The binder covered a surface of the target, a cupin type-2 domain-containing protein from the Terrabacteria group, made up of a long N-terminal stretch, the exposed strands that follow it, and loops from near the C-terminus. The binder was a 93-residue minibinder that met this surface with its own strands and loops.

Target sequence: MTSKTTPKAQMFSMKLPVLTQGRSDQVLAHTNMLQVRGKVYAQGGENTLHSHLRQDHGFFVIGGQATFHDEKDNVNVVGAFEGIVLPAGSYYWFQSTGNENLVMLRFSGKFDGDGEKTGDDRVDLDGNSFPGDHADNKPVSPVVVQGRFFGE

Starting binder sequence: MTEKEKLAKVLDDLGVHFYVALNFEGDLLASIMVDFTHTIVVTNGEIFVFNVASDTEELVAEYDPDSLSLAENTKIIAEALKEIVEEIREEAR

In silico complex, binder last:
Amino acid sequence: MTSKTTPKAQMFSMKLPVLTQGRSDQVLAHTNMLQVRGKVYAQGGENTLHSHLRQDHGFFVIGGQATFHDEKDNVNVVGAFEGIVLPAGSYYWFQSTGNENLVMLRFSGKFDGDGEKTGDDRVDLDGNSFPGDHADNKPVSPVVVQGRFFGE
Amino acid sequence: MTEKEKLAKVLDDLGVHFYVALNFEGDLLASIMVDFTHTIVVTNGEIFVFNVASDTEELVAEYDPDSLSLAENTKIIAEALKEIVEEIREEAR
């Protein structure tokens, strides 16, 4: 335990790689209750259906276009300066459907229930552990455009 | 060079993708993408390594913005980051 008087503000900025293939993810800010990530998705870099049982996820699109799908294959198309919130326990996957990289901020808020947590947060439709690097989450090796970045 | 610039140079020399800033109180903040799986975050006296694929984190080092000078903390952070980046790269092989 550290002896701290007042928690300090955490500024963040982004400098995210431009991709020709795959997806990237960078933690920009982190507290015990909130995390901010920068995400870049090339077409073909999409994930697959999953849920976070103990986190709300919000996405805000900076550039490109995201198509979010639920477990019934309903869709929400989210373009620049639009956002979507996925409450804990909802099922979704998303894909880059524009002609350019999808660039988003992802905000996540953690549920702090009774303080004891068991089981994995990220699950498939059957409730089985489904981490982001699971083969069925379709990881594709990222390929960068050297020296090209979003932001900065 | 400022302490922000010194840390940025260390990170440039390591060949990692990063953002470095100072907060309003003059303390260092950094987010470092070592590879597509690992982010290092430097904030509030703590250095975390995140595995963004498995959504896990580990506190891997500490520094003391309340008791040490910015220059002393920058040195601690820079040395820790060199070791952490090397460990991540070795494990990725």

Every structure and every effect on binding described here was computed, and none was measured. Each design was compared with the parent sequence, meaning the best one up to that point. Mutations always refer to the binder.

Modelling of M33F suggested poorer binding to the target. The binder's M33, on its second strand, had rested against target P17 and Q26. With phenylalanine there, the complex could not be placed reliably, so the new contacts were unknown. A rigid ring may have fitted less easily than the flexible methionine.

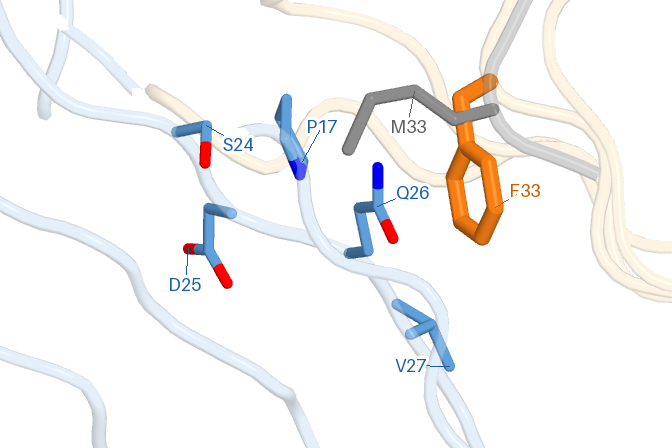
M33F near target P17, Q26 and V27, with the old side chain in gray, the new one in orange and target residues in blue. The close-ups each come from a single predicted structure, whose polar contacts are dashed; the discussion ignores those that don't recur across predictions.

V52A probably impaired binding severely, according to the prediction. The binder's loop residue V52 had lain against target D25 and R37 and made a backbone hydrogen bond to R37. The mutant gave no dependable binding geometry. Alanine retains the backbone groups, so the loss plausibly came from removing the valine's packing.

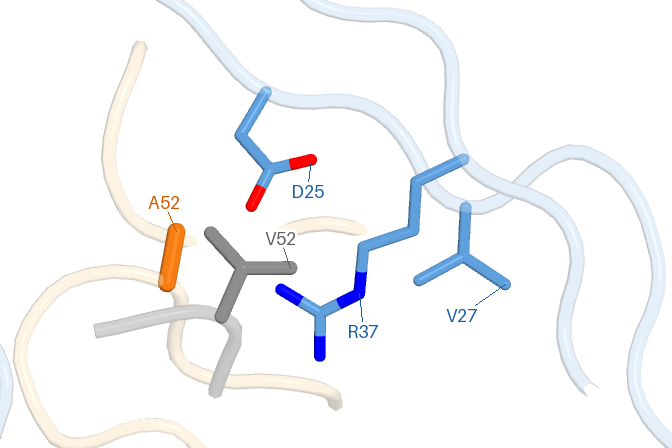
V52A beside target D25, V27 and R37.

Introducing A53D into the binder left its predicted affinity about the same. Like alanine, the loop aspartate made a backbone-to-backbone hydrogen bond with target G132 and touched D133, while binder L29 lost contact with target Q10. A main-chain interaction could explain why the added charge mattered little. The mutation was not retained.

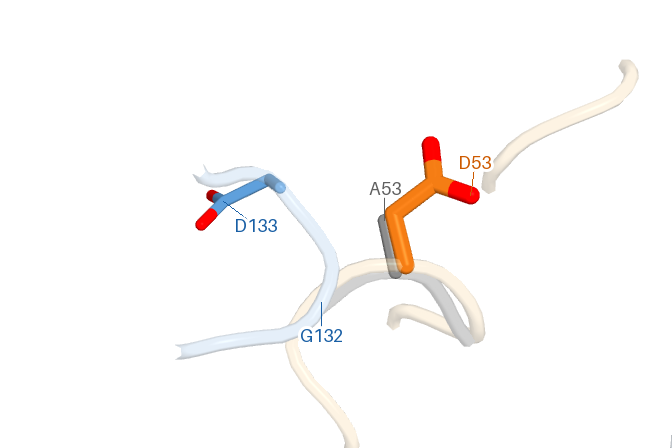
A53D with target G132 and D133.

Following E57Y, the modelled complex showed essentially unchanged binding. The binder's E57, on the fifth strand, had only grazed target H30 and K110, whereas tyrosine lay against H30, E116 and K117. The extra contact brought no evident benefit, and the parent sequence stayed.

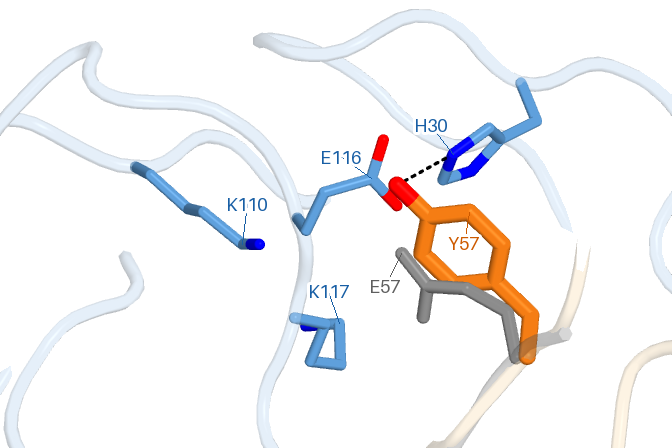
E57Y among target H30, K110, E116 and K117.

For T39S, the computed change in binding was an increase. On the binder's third strand, serine preserved threonine's contact with target V27 and the hydrogen bond to its backbone. Binder S31 gained contact with target L28 but lost its hydrogen bond to Q26, and binder H17 came away from target K15. Dropping the methyl group may have let the strands settle differently, although these exchanges did not clearly explain the gain. This design became the parent sequence.

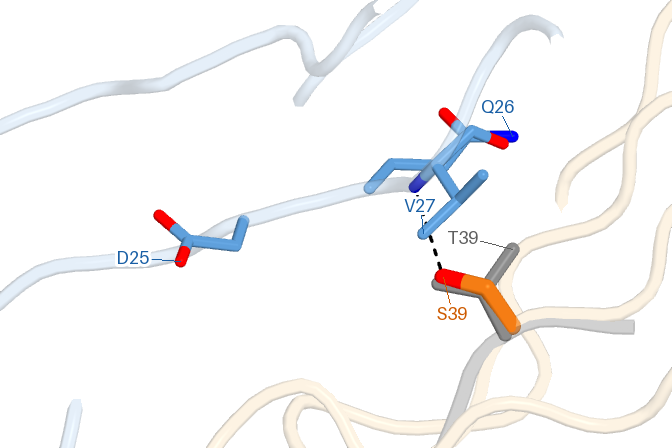
T39S next to target D25, Q26 and V27.

Y19L with E62S was predicted to be worse. The binder's Y19, on the first strand, had spanned target M11, F12 and S13; leucine reached only F12 and S13. Binder L29 also lost M11, and binder E25 lost its salt bridge to target K8. Position 62 had no persistent target contact either way. Reduced packing at 19 was a plausible cause, but the mutations were not separated.

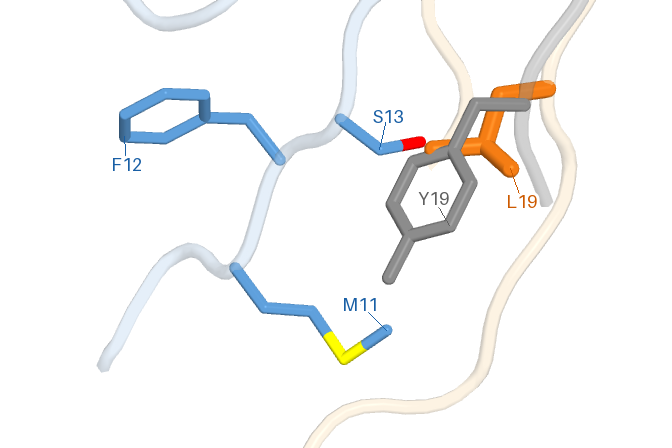
Y19L against target M11, F12 and S13.

Evaluation of Y19G with A53Y suggested poorer binding. Glycine gave up the ring's packing on target M11, F12 and S13, merely brushing S13 and Q26. Tyrosine at 53 lay against target G132 and D133, but kept a backbone hydrogen bond only with G132, where alanine had bonded to both. The salt bridge from binder E25 to target K8 also disappeared. Either mutation could have contributed.

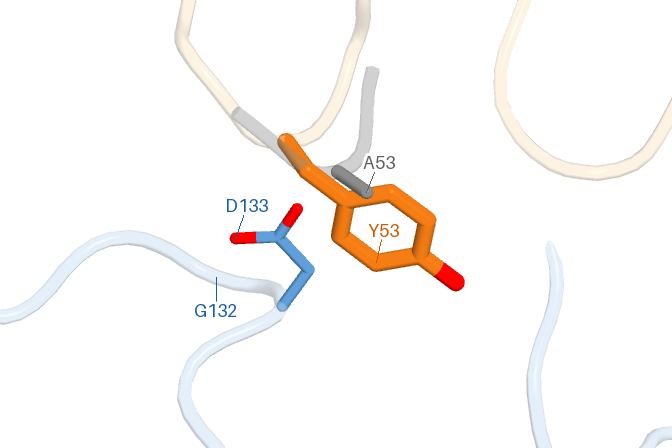
A53Y beside target G132 and D133.

H17N was expected to improve binding. In the parent sequence, this first-strand histidine had rested on target F149. Asparagine instead hydrogen-bonded to the backbone of target K15, recovering an interaction present in the starting design. A compact amide appeared well suited to that exposed main chain, and N17 was carried forward.

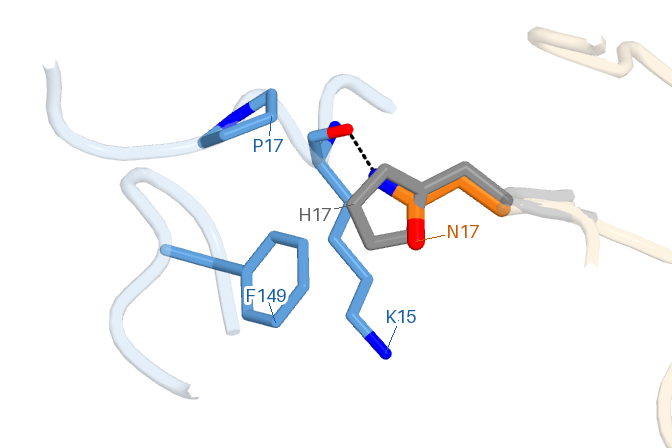
H17N near target K15, P17 and F149.

Introducing L29I and E57N lowered the binder's predicted affinity. On the second strand, isoleucine touched target M11 as leucine had. In this parent sequence, E57 made a hydrogen bond to target H30 and a salt bridge to K110, whereas the shorter, neutral asparagine scarcely reached H30. Binder D55 gained a hydrogen bond to target Q55 but approached the like-charged D121. The altered electrostatics may have hurt, though neither mutation was tested alone.

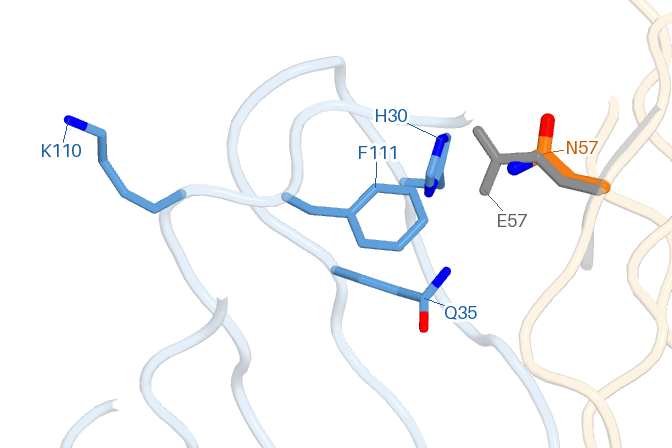
E57N with target H30, Q35 and K110.

After Y19I and S31V, the modelled complex showed impaired binding. Contact from position 19 moved from target F12 and S13 to S13, M14 and K15. On the second strand, valine added target Q26 to the serine's contact with L28. Binder E57 traded its hydrogen bond with target H30 for simple packing, and binder D55 again neared target Q55 and D121. Either branched side chain may have fitted poorly despite the new contacts.

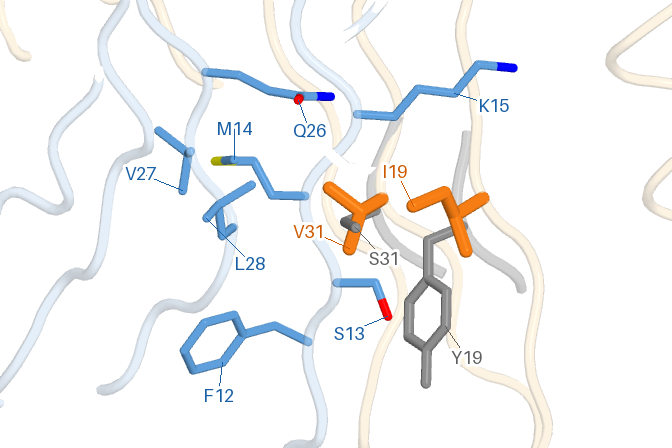
Y19I and S31V along target F12 to K15 and Q26 to L28.

With F50W, the computed change was a large decrease in binding. The binder's F50, on the fourth strand, had sat against target V27 and H30. Tryptophan kept both and reached Q35, but binder E57 lost its salt bridge to target K110, and binder D55 bonded to target Q55 while drawing close to the negative D121. The larger ring probably disturbed a site already well filled.

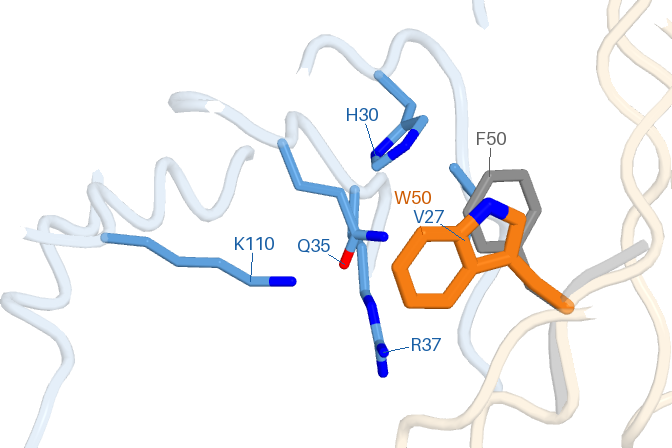
F50W among target V27, H30, Q35 and K110.

The prediction for Y19G with S39Q was much worse. Glycine replaced the ring's packing on target F12 and S13 with a backbone hydrogen bond to K15. Glutamine bonded to the backbone of target D25 as well as V27, and leaned on Q26 instead of V27. The binder shifted, gaining contacts with target P17 and F149 through its F18, while its E25, L29 and S31 lost their packing on target K8, M11 and L28. The new hydrogen bonds apparently did not compensate for the displacement.

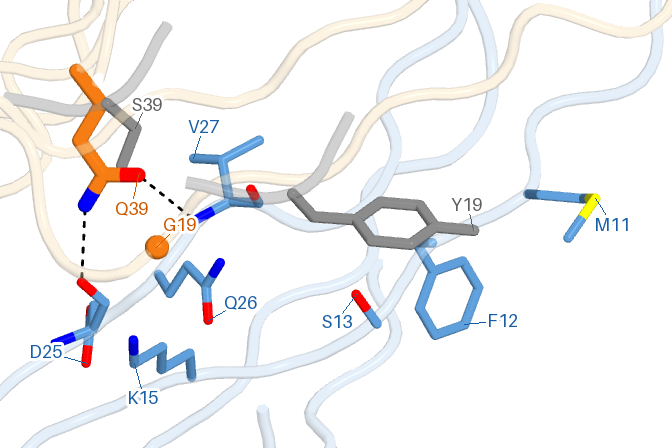
S39Q and Y19G near target F12, S13, K15 and D25 to V27.

Modelling of L29I with V41Y suggested far poorer binding. Isoleucine kept target M11 and added Q10. The binder's third-strand V41 had sat on target V27; tyrosine left it for L28 and A29 and hydrogen-bonded to Q10. Binder S31 exchanged its packing on target L28 for hydrogen bonds to Q26 and V27. The ring may have been too large for the valine's place, although its effect was not isolated.

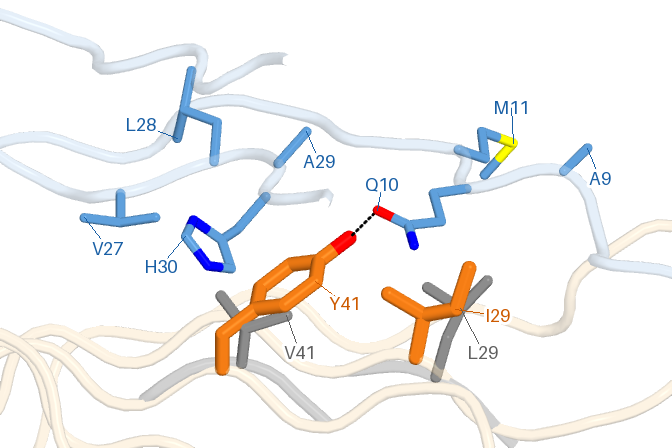
V41Y and L29I with target Q10, M11 and V27 to A29.

F18Y with L29N probably improved binding in the model. Neither aromatic residue at first-strand position 18 held a lasting target contact. Where leucine had simply touched target M11, asparagine hydrogen-bonded to its backbone and lay against Q10, and binder A21 now packed against M11. Pairing an amide with exposed backbone was a plausible explanation, but an indirect effect of Y18 could not be excluded. Both mutations entered the parent sequence.

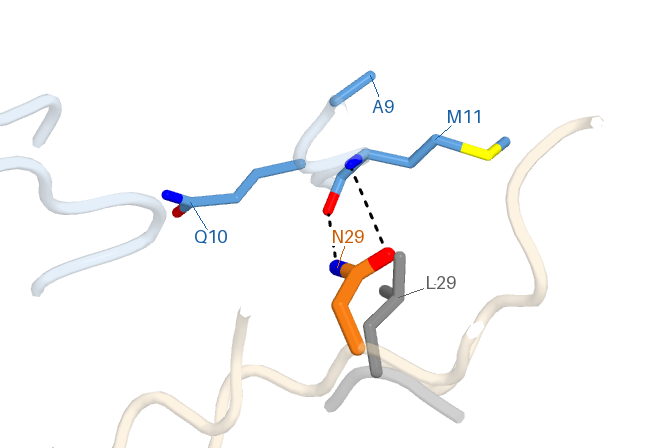
L29N alongside target A9, Q10 and M11.

Introducing Y19G alone lowered the predicted affinity. The tyrosine's coverage of target M11, F12 and S13 shrank to a faint contact with S13. Other contacts rearranged: binder D27 replaced E25 in a salt bridge to target K8, and binder S31 bonded to the S13 backbone, while binder T43 lost its hydrogen bond to target Q10 and binder F48 left target H30. This single mutation supported the inference that the ring's packing mattered.

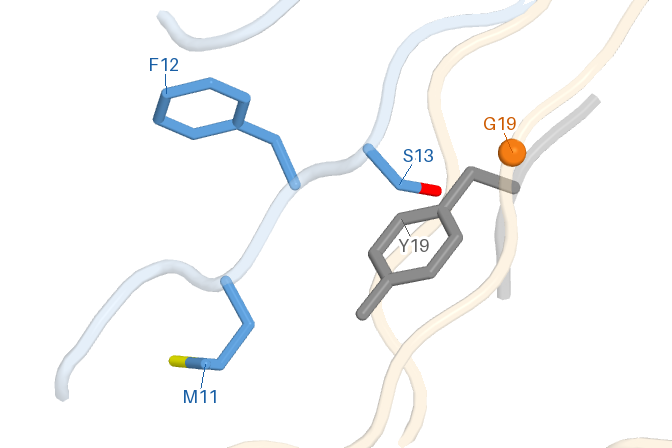
Y19G facing target M11, F12 and S13.

Following S31T, the computed complex showed weaker binding. Both serine and threonine touched target L28, so the contacts did not explain the decline. Together with the earlier valine design, the result hinted that a branched side chain was awkward here.

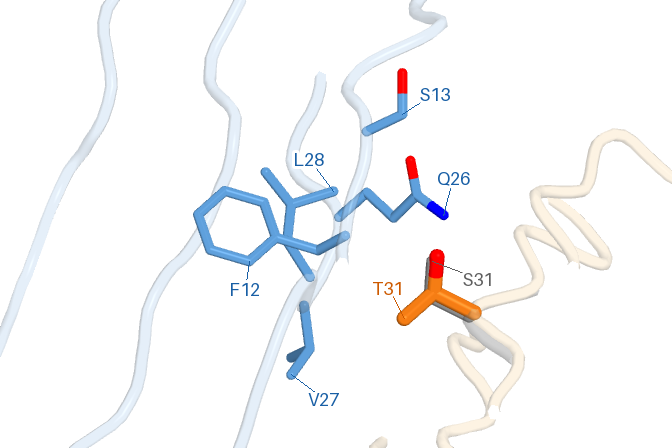
S31T near target Q26, V27 and L28.

For V52K with D66H, the predicted change was a decrease in binding. Lysine kept the valine's contacts with target D25 and R37, adding a salt bridge and a hydrogen bond to D25. However, binder D55 lost its salt bridge to target R37, and binder F36 lost target P17. In the loop at 66, histidine still touched target T5 but lacked the aspartate's hydrogen bond, while binder D27 gained a salt bridge to target K8. A positive charge beside R37 may have been unfavorable, though D66H could also have been responsible.

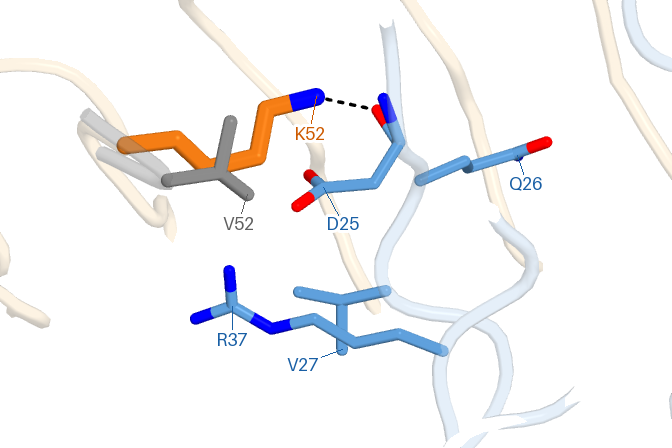
V52K with target D25 and R37.

T43A with A53N was predicted to be better. On the third strand, alanine kept contact with target Q10 without the threonine's hydrogen bond. Asparagine at 53 retained the backbone hydrogen bonds with target G132 and D133 but no longer packed on D133. Binder N44 and P65 engaged target T5 as binder D66 lost its hydrogen bond there, and binder D27 formed a salt bridge to target K8. The target's N-terminal stretch may have seated better, but neither mutation could be credited alone. Both were kept.

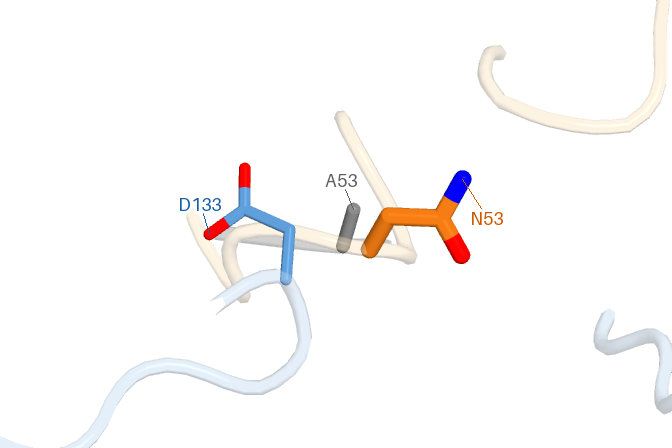
A53N beside target D133.

This last design was the best overall, with a confidently modelled interface and far better predicted binding than the start. It carried H17N, F18Y, L29N, T39S, T43A and A53N.

Final binder sequence: MTEKEKLAKVLDDLGVNYYVALNFEGDLNASIMVDFTHSIVVANGEIFVFNVNSDTEELVAEYDPDSLSLAENTKIIAEALKEIVEEIREEAR

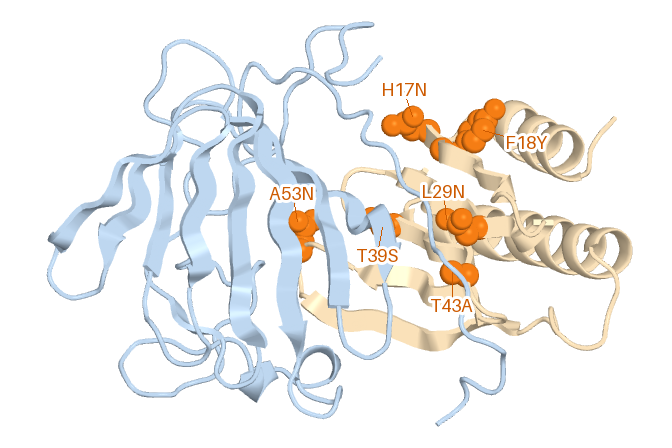
The whole final complex, with the target in pale blue, the binder in pale orange and side chains that differ from the start as orange spheres.

For this target, the predictions favored a binder that combined closely fitted packing with hydrogen bonds to exposed backbone. The packing came from an aromatic Y19 over target M11 to S13, a flexible M33 by target Q26, a compact V41 and phenylalanine at 50 on target V27 and H30, and V52 against target D25 and R37. Binder F36, never varied, covered target P17, L19, S24, P142 and V144.

Small polar side chains were favored along the target's main chain: serine at 39 by V27, serine at 31 by L28, and asparagine at 29 by M11, the last tested only in a pair. Asparagine at 17 also helped, although its bond to target K15 was not evident in the final model. Position 53 held target G132 and D133 through its backbone and tolerated small polar replacements, while the binder's acidic D27 and D55 paired with target K8 and R37. The predictions argued against stripping side-chain bulk from 19 or 52, enlarging the ring at 50, placing a ring at 33 and branching at 31, and, on paired evidence only, against large residues at 39 and 41. Added contacts alone were a poor guide to better predicted binding.